A binder for this site on L-dopachrome isomerase from Desulfobacterales faces a mixed chemical problem. The surface, built mostly from loops, sets aromatic rings among lysines, an arginine and several asparagines. Burying the rings is generally favorable, but polar groups stripped of water need new partners.

Target sequence: MPYLNIETNQKIKDETILSEVSAFMARLLNKPENYIMISITDQKTMMFAGKADPTALIQLKSIGLSTEQCKEIAPKMNTFFESLLSVSGDRIYIDMIDIDRQMFAWNGKTFG

Starting minibinder, 81 residues: HNSASMSEEEQRDKAHDLMGRHMDLADRFFQNGEPISPEEARELLQEAEEAMEQADPRYREIFRQQYRSIEELLAEIEAAQ

Predicted starting complex, target first:
Amino acid sequence: MPYLNIETNQKIKDETILSEVSAFMARLLNKPENYIMISITDQKTMMFAGKADPTALIQLKSIGLSTEQCKEIAPKMNTFFESLLSVSGDRIYIDMIDIDRQMFAWNGKTFG
Amino acid sequence: HNSASMSEEEQRDKAHDLMGRHMDLADRFFQNGEPISPEEARELLQEAEEAMEQADPRYREIFRQQYRSIEELLAEIEAAQ
Repeated sequence: MPYLNIETNQKIKDETILSEVSAFMARLLNKPENYIMISITDQKTMMFAGKADPTALIQLKSIGLSTEQCKEIAPKMNTFFESLLSVSGDRIYIDMIDIDRQMFAWNGKTFG
Repeated sequence: HNSASMSEEEQRDKAHDLMGRHMDLADRFFQNGEPISPEEARELLQEAEEAMEQADPRYREIFRQQYRSIEELLAEIEAAQ
């Protein structure tokens, strides 16, 4: 049930990026790719540290994320998205949220 | 060949049950490093197959995708034996 949202001021020219991100996240999380949702918003008006230079916000929402897992995956995500988005790694925020399955729904039903 | 149809609610409940149990098994195996018997994955696989046989076309596709994904997990578990 992972959902990854990417917001960046960079331009995405090739939609194969969605497939690359989906496959990366499946391997990174060891989750079935058929349960993964990816969204990207490019060319967003953004500022970080008072500058409009290349930047990205990456949001991962998933049932059962632990703080230890977040510590392990953060550097791997940072390296991957630095290359993919052409954004310096010190201008990437990664926000990771553990979802309560009782408050997460698919096909009209919660997982709780 | 013998099949029994499932109601919409039964198909929805089964799809959620399989999805949740699949994710929990994957977490136990990959994140917790738990030694997992291949039989646990085979039980999920059999349930997905049985659900496909009883499902309407929409849910059959959902169960087929679950079956293939559980098959991949089973292969990982067997390789770790």

All structures and binding effects here are model predictions, and experiments might show otherwise.

The binder meets the target with helices 1 and 3. In each round, a script makes one or more swaps in the working design, the best one so far.

## Round 1: Position 19

The swap is M to V at position 19 in helix 1, where methionine lies against target M1, Y35, W106 and F111. Relative to the working design, it is predicted to leave complex formation about the same, and is not kept. Valine reaches the same partners, suggesting that a smaller hydrophobic side chain can serve here.

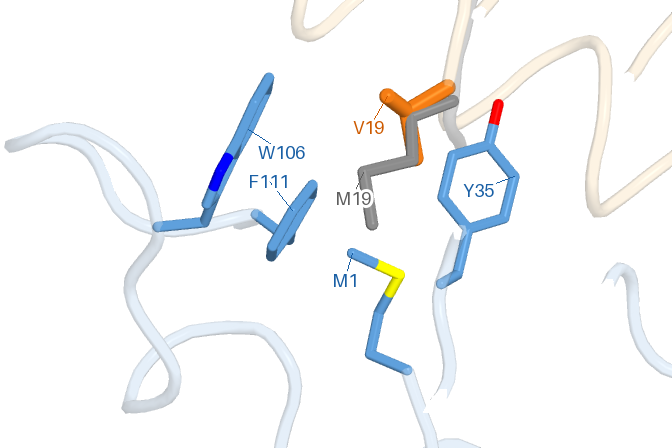
M to V at position 19, with the old side chain gray, the new one orange, and target M1, Y35, W106 and F111 blue. Only one of the repeated predictions is pictured each time, with dashes for its possible hydrogen bonds; the text follows the consensus of the predictions, so the two can differ.

## Round 2: Positions 15 and 66

The swaps are A to L at position 15, which touches target W106, and Q to D at position 66 in helix 3, which touches target Y35. This variant is the weaker binder in the prediction and is dropped. It has no reliably modelled placement, so contacts cannot explain the loss. Crowding by leucine or a charge beside the tyrosine ring could be responsible.

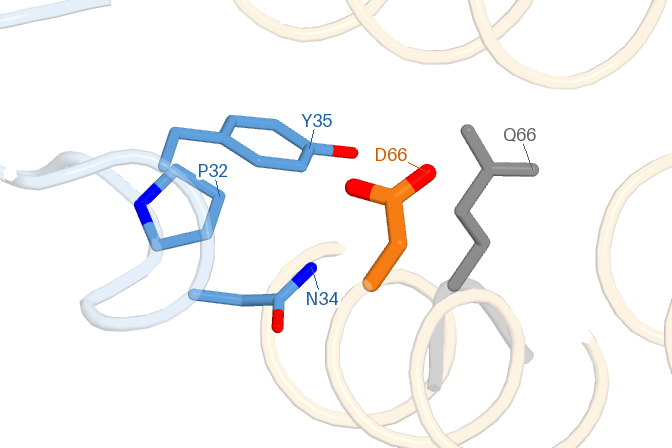
Q to D at position 66, with target P32, N34 and Y35.

## Round 3: Positions 20 and 59

G to M at position 20 accompanies Y to Q at position 59. The glycine grazes target M1 and R101, while the tyrosine hydrogen-bonds to target N107. The computed change in binding is negligible, so the working design stands. Methionine settles against target M1 and F111, and glutamine keeps the hydrogen bond. Added contact apparently need not bring a gain.

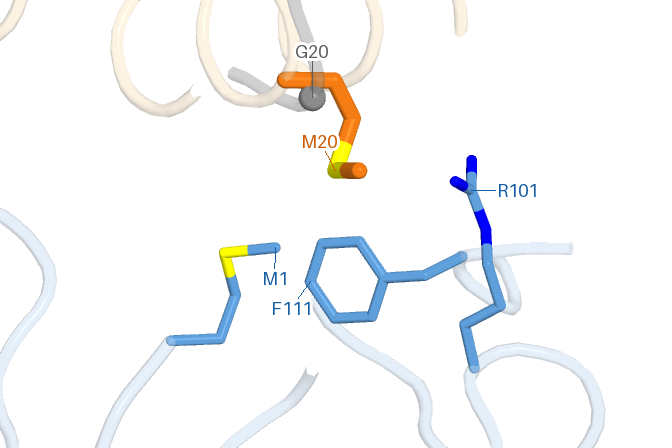
G to M at position 20, with target M1, R101 and F111.

## Round 4: Positions 16 and 20

H to L at position 16 joins G to E at position 20. The glycine makes little contact, but the histidine lies against target W106, N107, K109 and F111 and hydrogen-bonds to the backbone of W106 and K109. Under these swaps, predicted affinity holds steady, and neither is kept. Leucine retains most of the packing without the hydrogen bonds, while glutamate forms a salt bridge with target R101. Loss and gain may cancel.

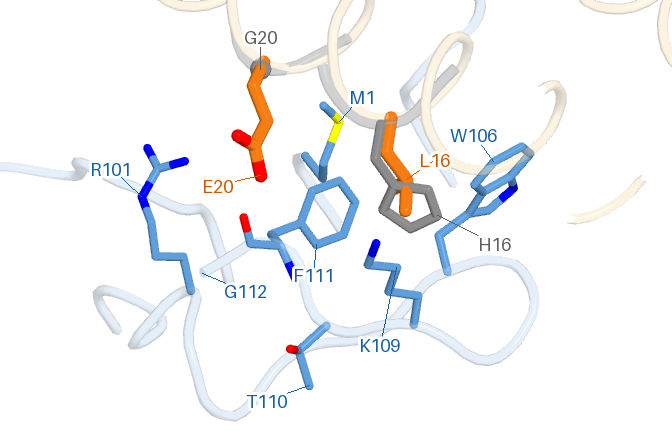
H to L at position 16 and G to E at position 20, with target residues including R101, W106, K109 and F111.

## Round 5: Positions 12, 15 and 16

The swaps are R to S at position 12, A to F at position 15 and H to V at position 16. The arginine brushes target N107 and K109, the alanine touches target W106, and the histidine bonds to that loop's backbone. With all three, the modelled complex stays about as stable as before, and the working design is unchanged. Serine hydrogen-bonds to target N107, phenylalanine meets target Y35 and W106, and valine touches target W106 and F111, perhaps together offsetting the histidine's lost bonds.

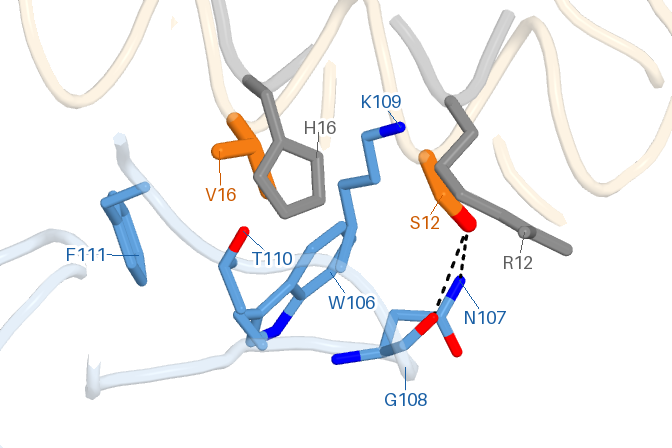
H to V at position 16 and R to S at position 12, with target W106 through F111.

## Round 6: Positions 20 and 69

G to W at position 20 replaces the glycine near target M1 and R101, and S to A at position 69 replaces a helix 3 serine hydrogen-bonded to target N34. The pair hardly moves predicted binding and is set aside. Tryptophan rests on target M1, I63 and R101, while alanine gives up the hydrogen bond. Position 20 seems to have room for bulk, though any benefit could be masked by the other swap.

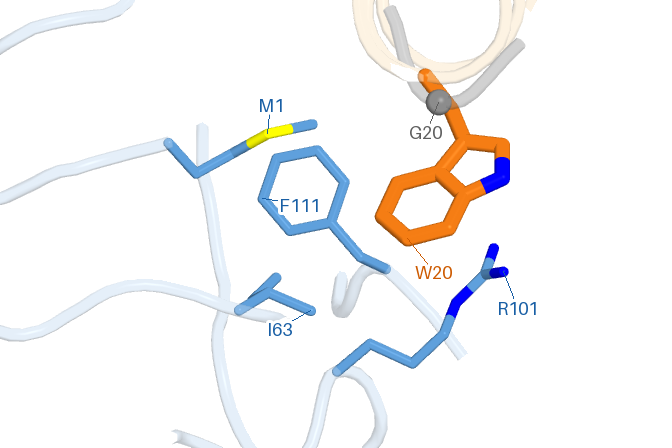
G to W at position 20, with target M1, I63, R101 and F111.

## Round 7: Positions 24 and 31

D to E at position 24 comes with Q to N at position 31. The aspartate forms a salt bridge with target R101, and the glutamine skims target L29, K31, G64 and Q69. Relative to the working design, computed complex formation seems unaffected, and neither swap is retained. That salt bridge disappears, as does one between binder D27 and target K31. The asparagine's new hydrogen bond to target N30 may compensate.

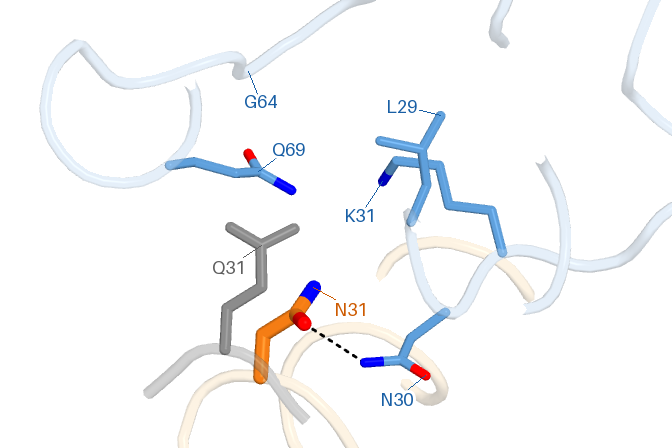
Q to N at position 31, with target L29, N30, K31, G64 and Q69.

## Round 8: Positions 26, 30 and 69

The swaps are A to L at position 26, F to W at position 30 and S to N at position 69. The alanine grazes target N30, the phenylalanine rests on it, and the serine bonds to target N34. This variant is predicted to be much the stronger binder and becomes the working design.

Asparagine keeps the hydrogen bond and adds packing against target P32. Tryptophan stays on target N30, and leucine lightly touches target N30, P32 and Y35. Binder M23 also shifts from target K31 and Y35 toward F111. The larger side chains may fit this end of the site more closely, but no single swap can be credited.

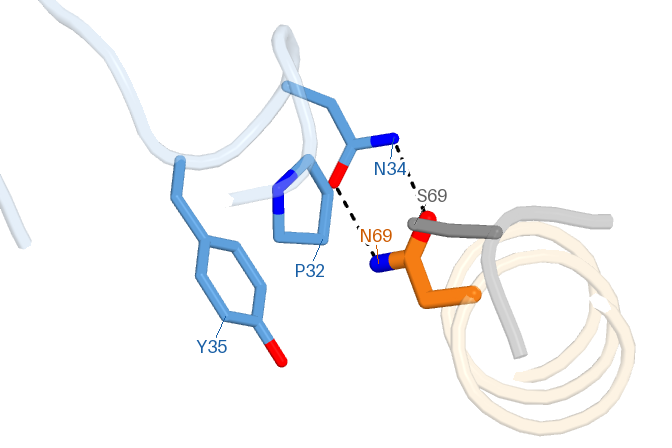
S to N at position 69, with target P32, N34 and Y35.

## Round 9: Positions 12, 20 and 31

This round makes R to L at position 12, G to H at position 20 and Q to V at position 31. The arginine now lies against target N107 and K109, while the glycine just reaches target R101 and the glutamine target Q69. The predicted change in binding is a large decrease, and the swaps are discarded. Leucine keeps the arginine's partners, histidine hydrogen-bonds to target R101, and valine meets target Q69. However, binder H22 loses its hydrogen bond and packing with target Y35, which may outweigh the additions.

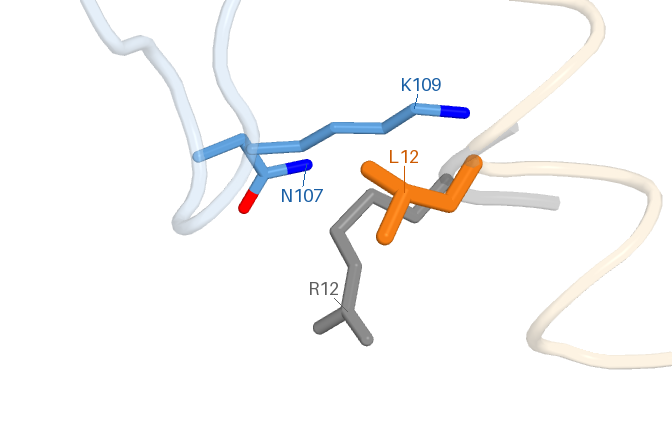
R to L at position 12, with target N107 and K109.

## Round 10: Positions 12, 24 and 59

The swaps are R to V at position 12, D to P at position 24 and Y to R at position 59. The arginine touches target N107 and K109, the aspartate pairs with target R101, and the tyrosine bonds to target N107. Expected affinity goes down sharply, so the working design stays. The modelled arrangement is too uncertain to read contacts from. Proline is a plausible cause, since it removes a charge and tends to disrupt helices, but it is not tested alone.

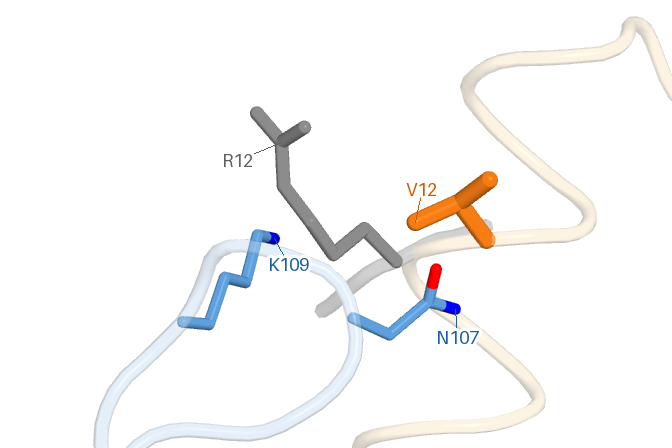
R to V at position 12, with target N107 and K109.

## Round 11: Position 19

M to P at position 19 replaces the methionine lying among target M1, Y35, W106 and F111. Owing to this swap, the modelled complex weakens greatly, and methionine stays. Proline touches only target M1 and Y35. Since valine is tolerated in round 1, the likely causes are lost contact with the other rings and strain in helix 1, where proline cannot donate a backbone hydrogen bond.

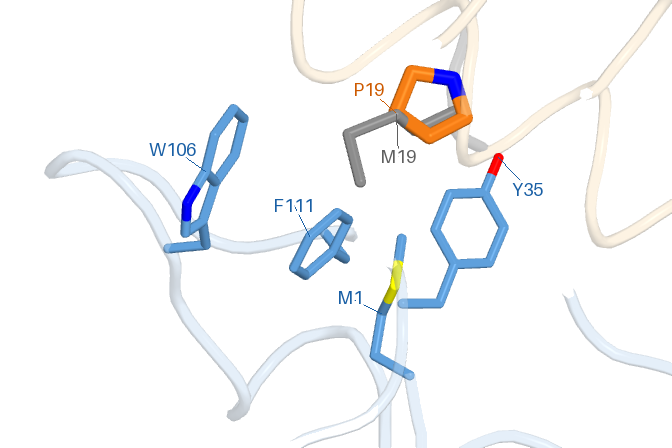
M to P at position 19, with target M1, Y35, W106 and F111.

## Round 12: Position 24

D to T at position 24 changes the salt-bridge partner of target R101. The swap impairs predicted binding and is not kept. Threonine scarcely reaches the arginine and carries no charge, so the lost ion pair probably accounts for the decline.

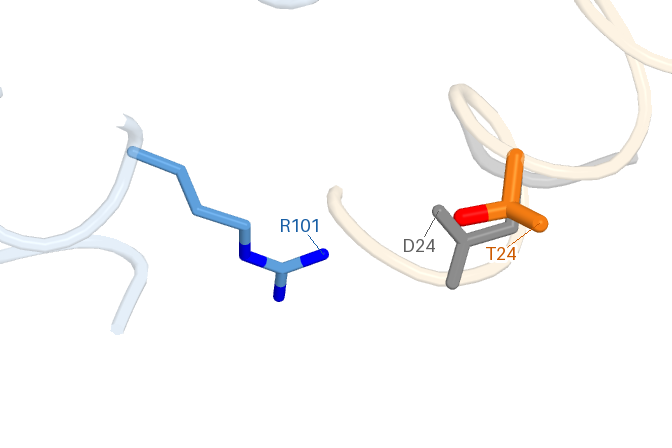
D to T at position 24, with target R101.

## Round 13: Position 68

R to E at position 68 reverses the charge of a helix 3 residue that has no lasting contact with the target. Relative to the working design, the swap is predicted to favor complex formation, and it is carried forward. Glutamate has no lasting contact either, so direct interactions do not explain the gain. Longer-range attraction to the site's basic residues is one possibility.

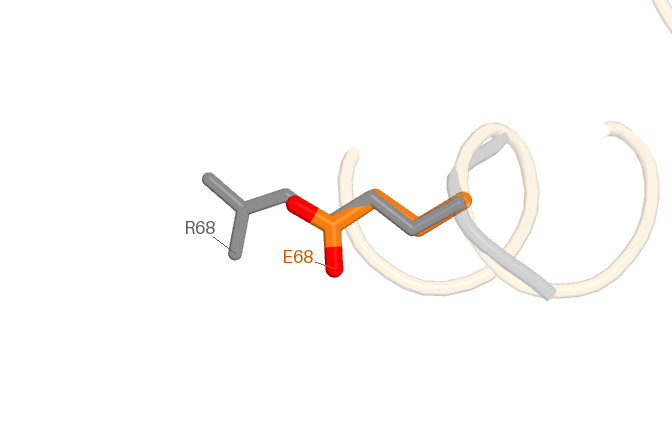
R to E at position 68, with no target residue near enough to draw.

## Round 14: Position 24

D to E at position 24, now made alone, lengthens the side chain paired with target R101. The variant is computed to be the weaker binder, and aspartate stays. Glutamate keeps the charge but finds no stable partner, suggesting that the salt bridge depends on geometry too. In round 7, the companion swap or the different background may hide this cost.

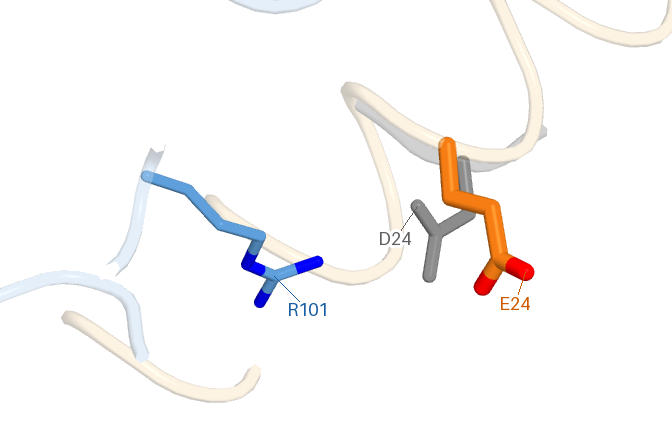
D to E at position 24, with target R101.

## Round 15: Positions 19 and 69

M to L at position 19 accompanies N to D at position 69. The methionine touches target M1, Y35, W106 and F111, and the asparagine engages target P32 and N34. The predicted change in binding is a decrease, so both swaps are dropped. Both new residues keep those partners, and although binder M23 leaves target I63, other contacts form. The contacts thus offer no clear explanation, and either leucine's shape or aspartate's charge could matter.

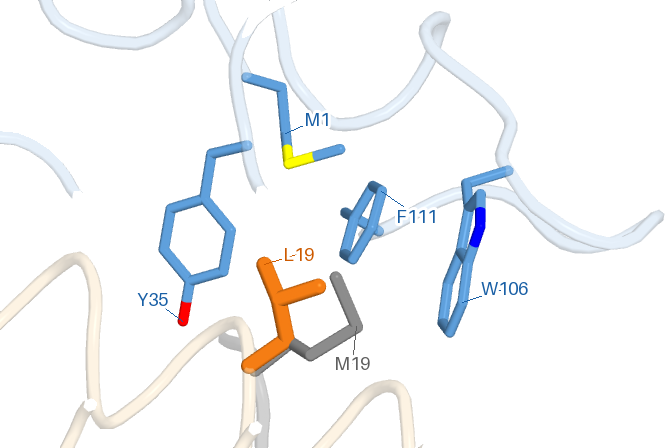
M to L at position 19, with target M1, Y35, W106 and F111.

## Round 16: Positions 19 and 31

M to I at position 19 accompanies Q to K at position 31. The methionine touches target M1, Y35, W106 and F111, while the glutamine hydrogen-bonds to target Q69 and the backbone of target G64. Under these swaps, predicted affinity goes up, and both are kept. Isoleucine leaves target M1 but holds the aromatic rings, and lysine retains only the backbone bond. A less flexible side chain may suit the rings, though the lysine could equally supply the gain.

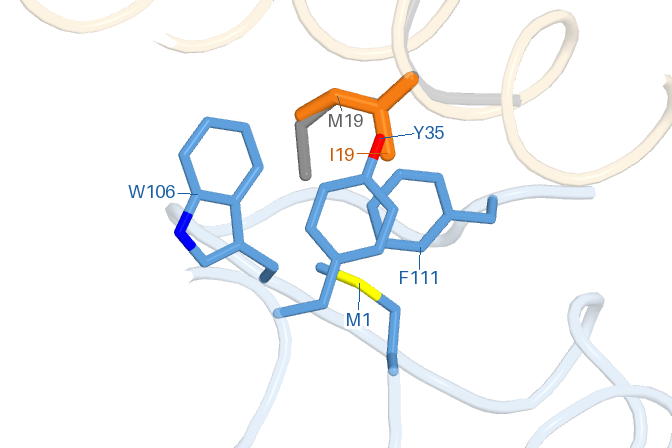
M to I at position 19, with target M1, Y35, W106 and F111.

## What the target favors

The best design comes from round 16 and carries I19, L26, W30, K31, E68 and N69. It is predicted to bind far better than the start, with a confidently modelled interface.

Final sequence: HNSASMSEEEQRDKAHDLIGRHMDLLDRFWKNGEPISPEEARELLQEAEEAMEQADPRYREIFRQQYENIEELLAEIEAAQ

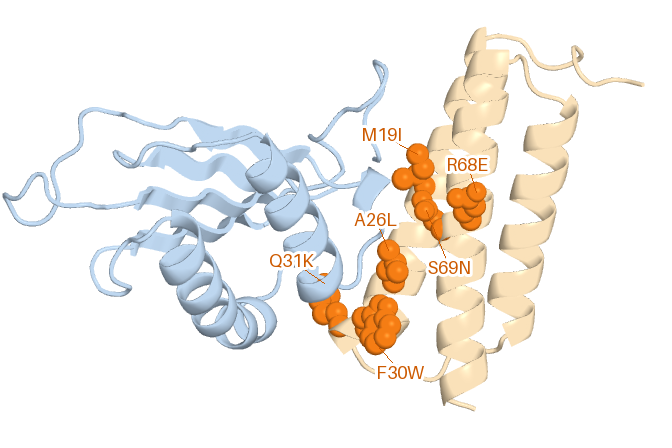
The final complex, with the target pale blue, the binder pale orange, and side chains that differ from the start as orange spheres.

The predictions favor a hydrophobic center on helix 1, with binder I19 against target Y35, W106 and F111, and binder M23 against target M1, I63 and F111. Binder A15 and, from helix 3, I62 also cover target W106.

Around this center, the favored design places polar partners. Binder D24 pairs with target R101, where aspartate does better than threonine or glutamate in single swaps. Binder D13 pairs with target K109, binder H22 bonds to target Y35, and binder R58 and Y59 bond to target N107. Binder H16 bonds to the target backbone, though it appears replaceable alongside other swaps.

The predictions also favor bulky L26 and W30 together with the amide of N69, I19 together with K31, and glutamate at position 68. Enlarging position 20 brings no gain in the combinations tried. They argue against proline in helix 1 and, less certainly because the swaps come in groups, against aspartate at position 66 or 69 and changes that pull binder H22 away from target Y35.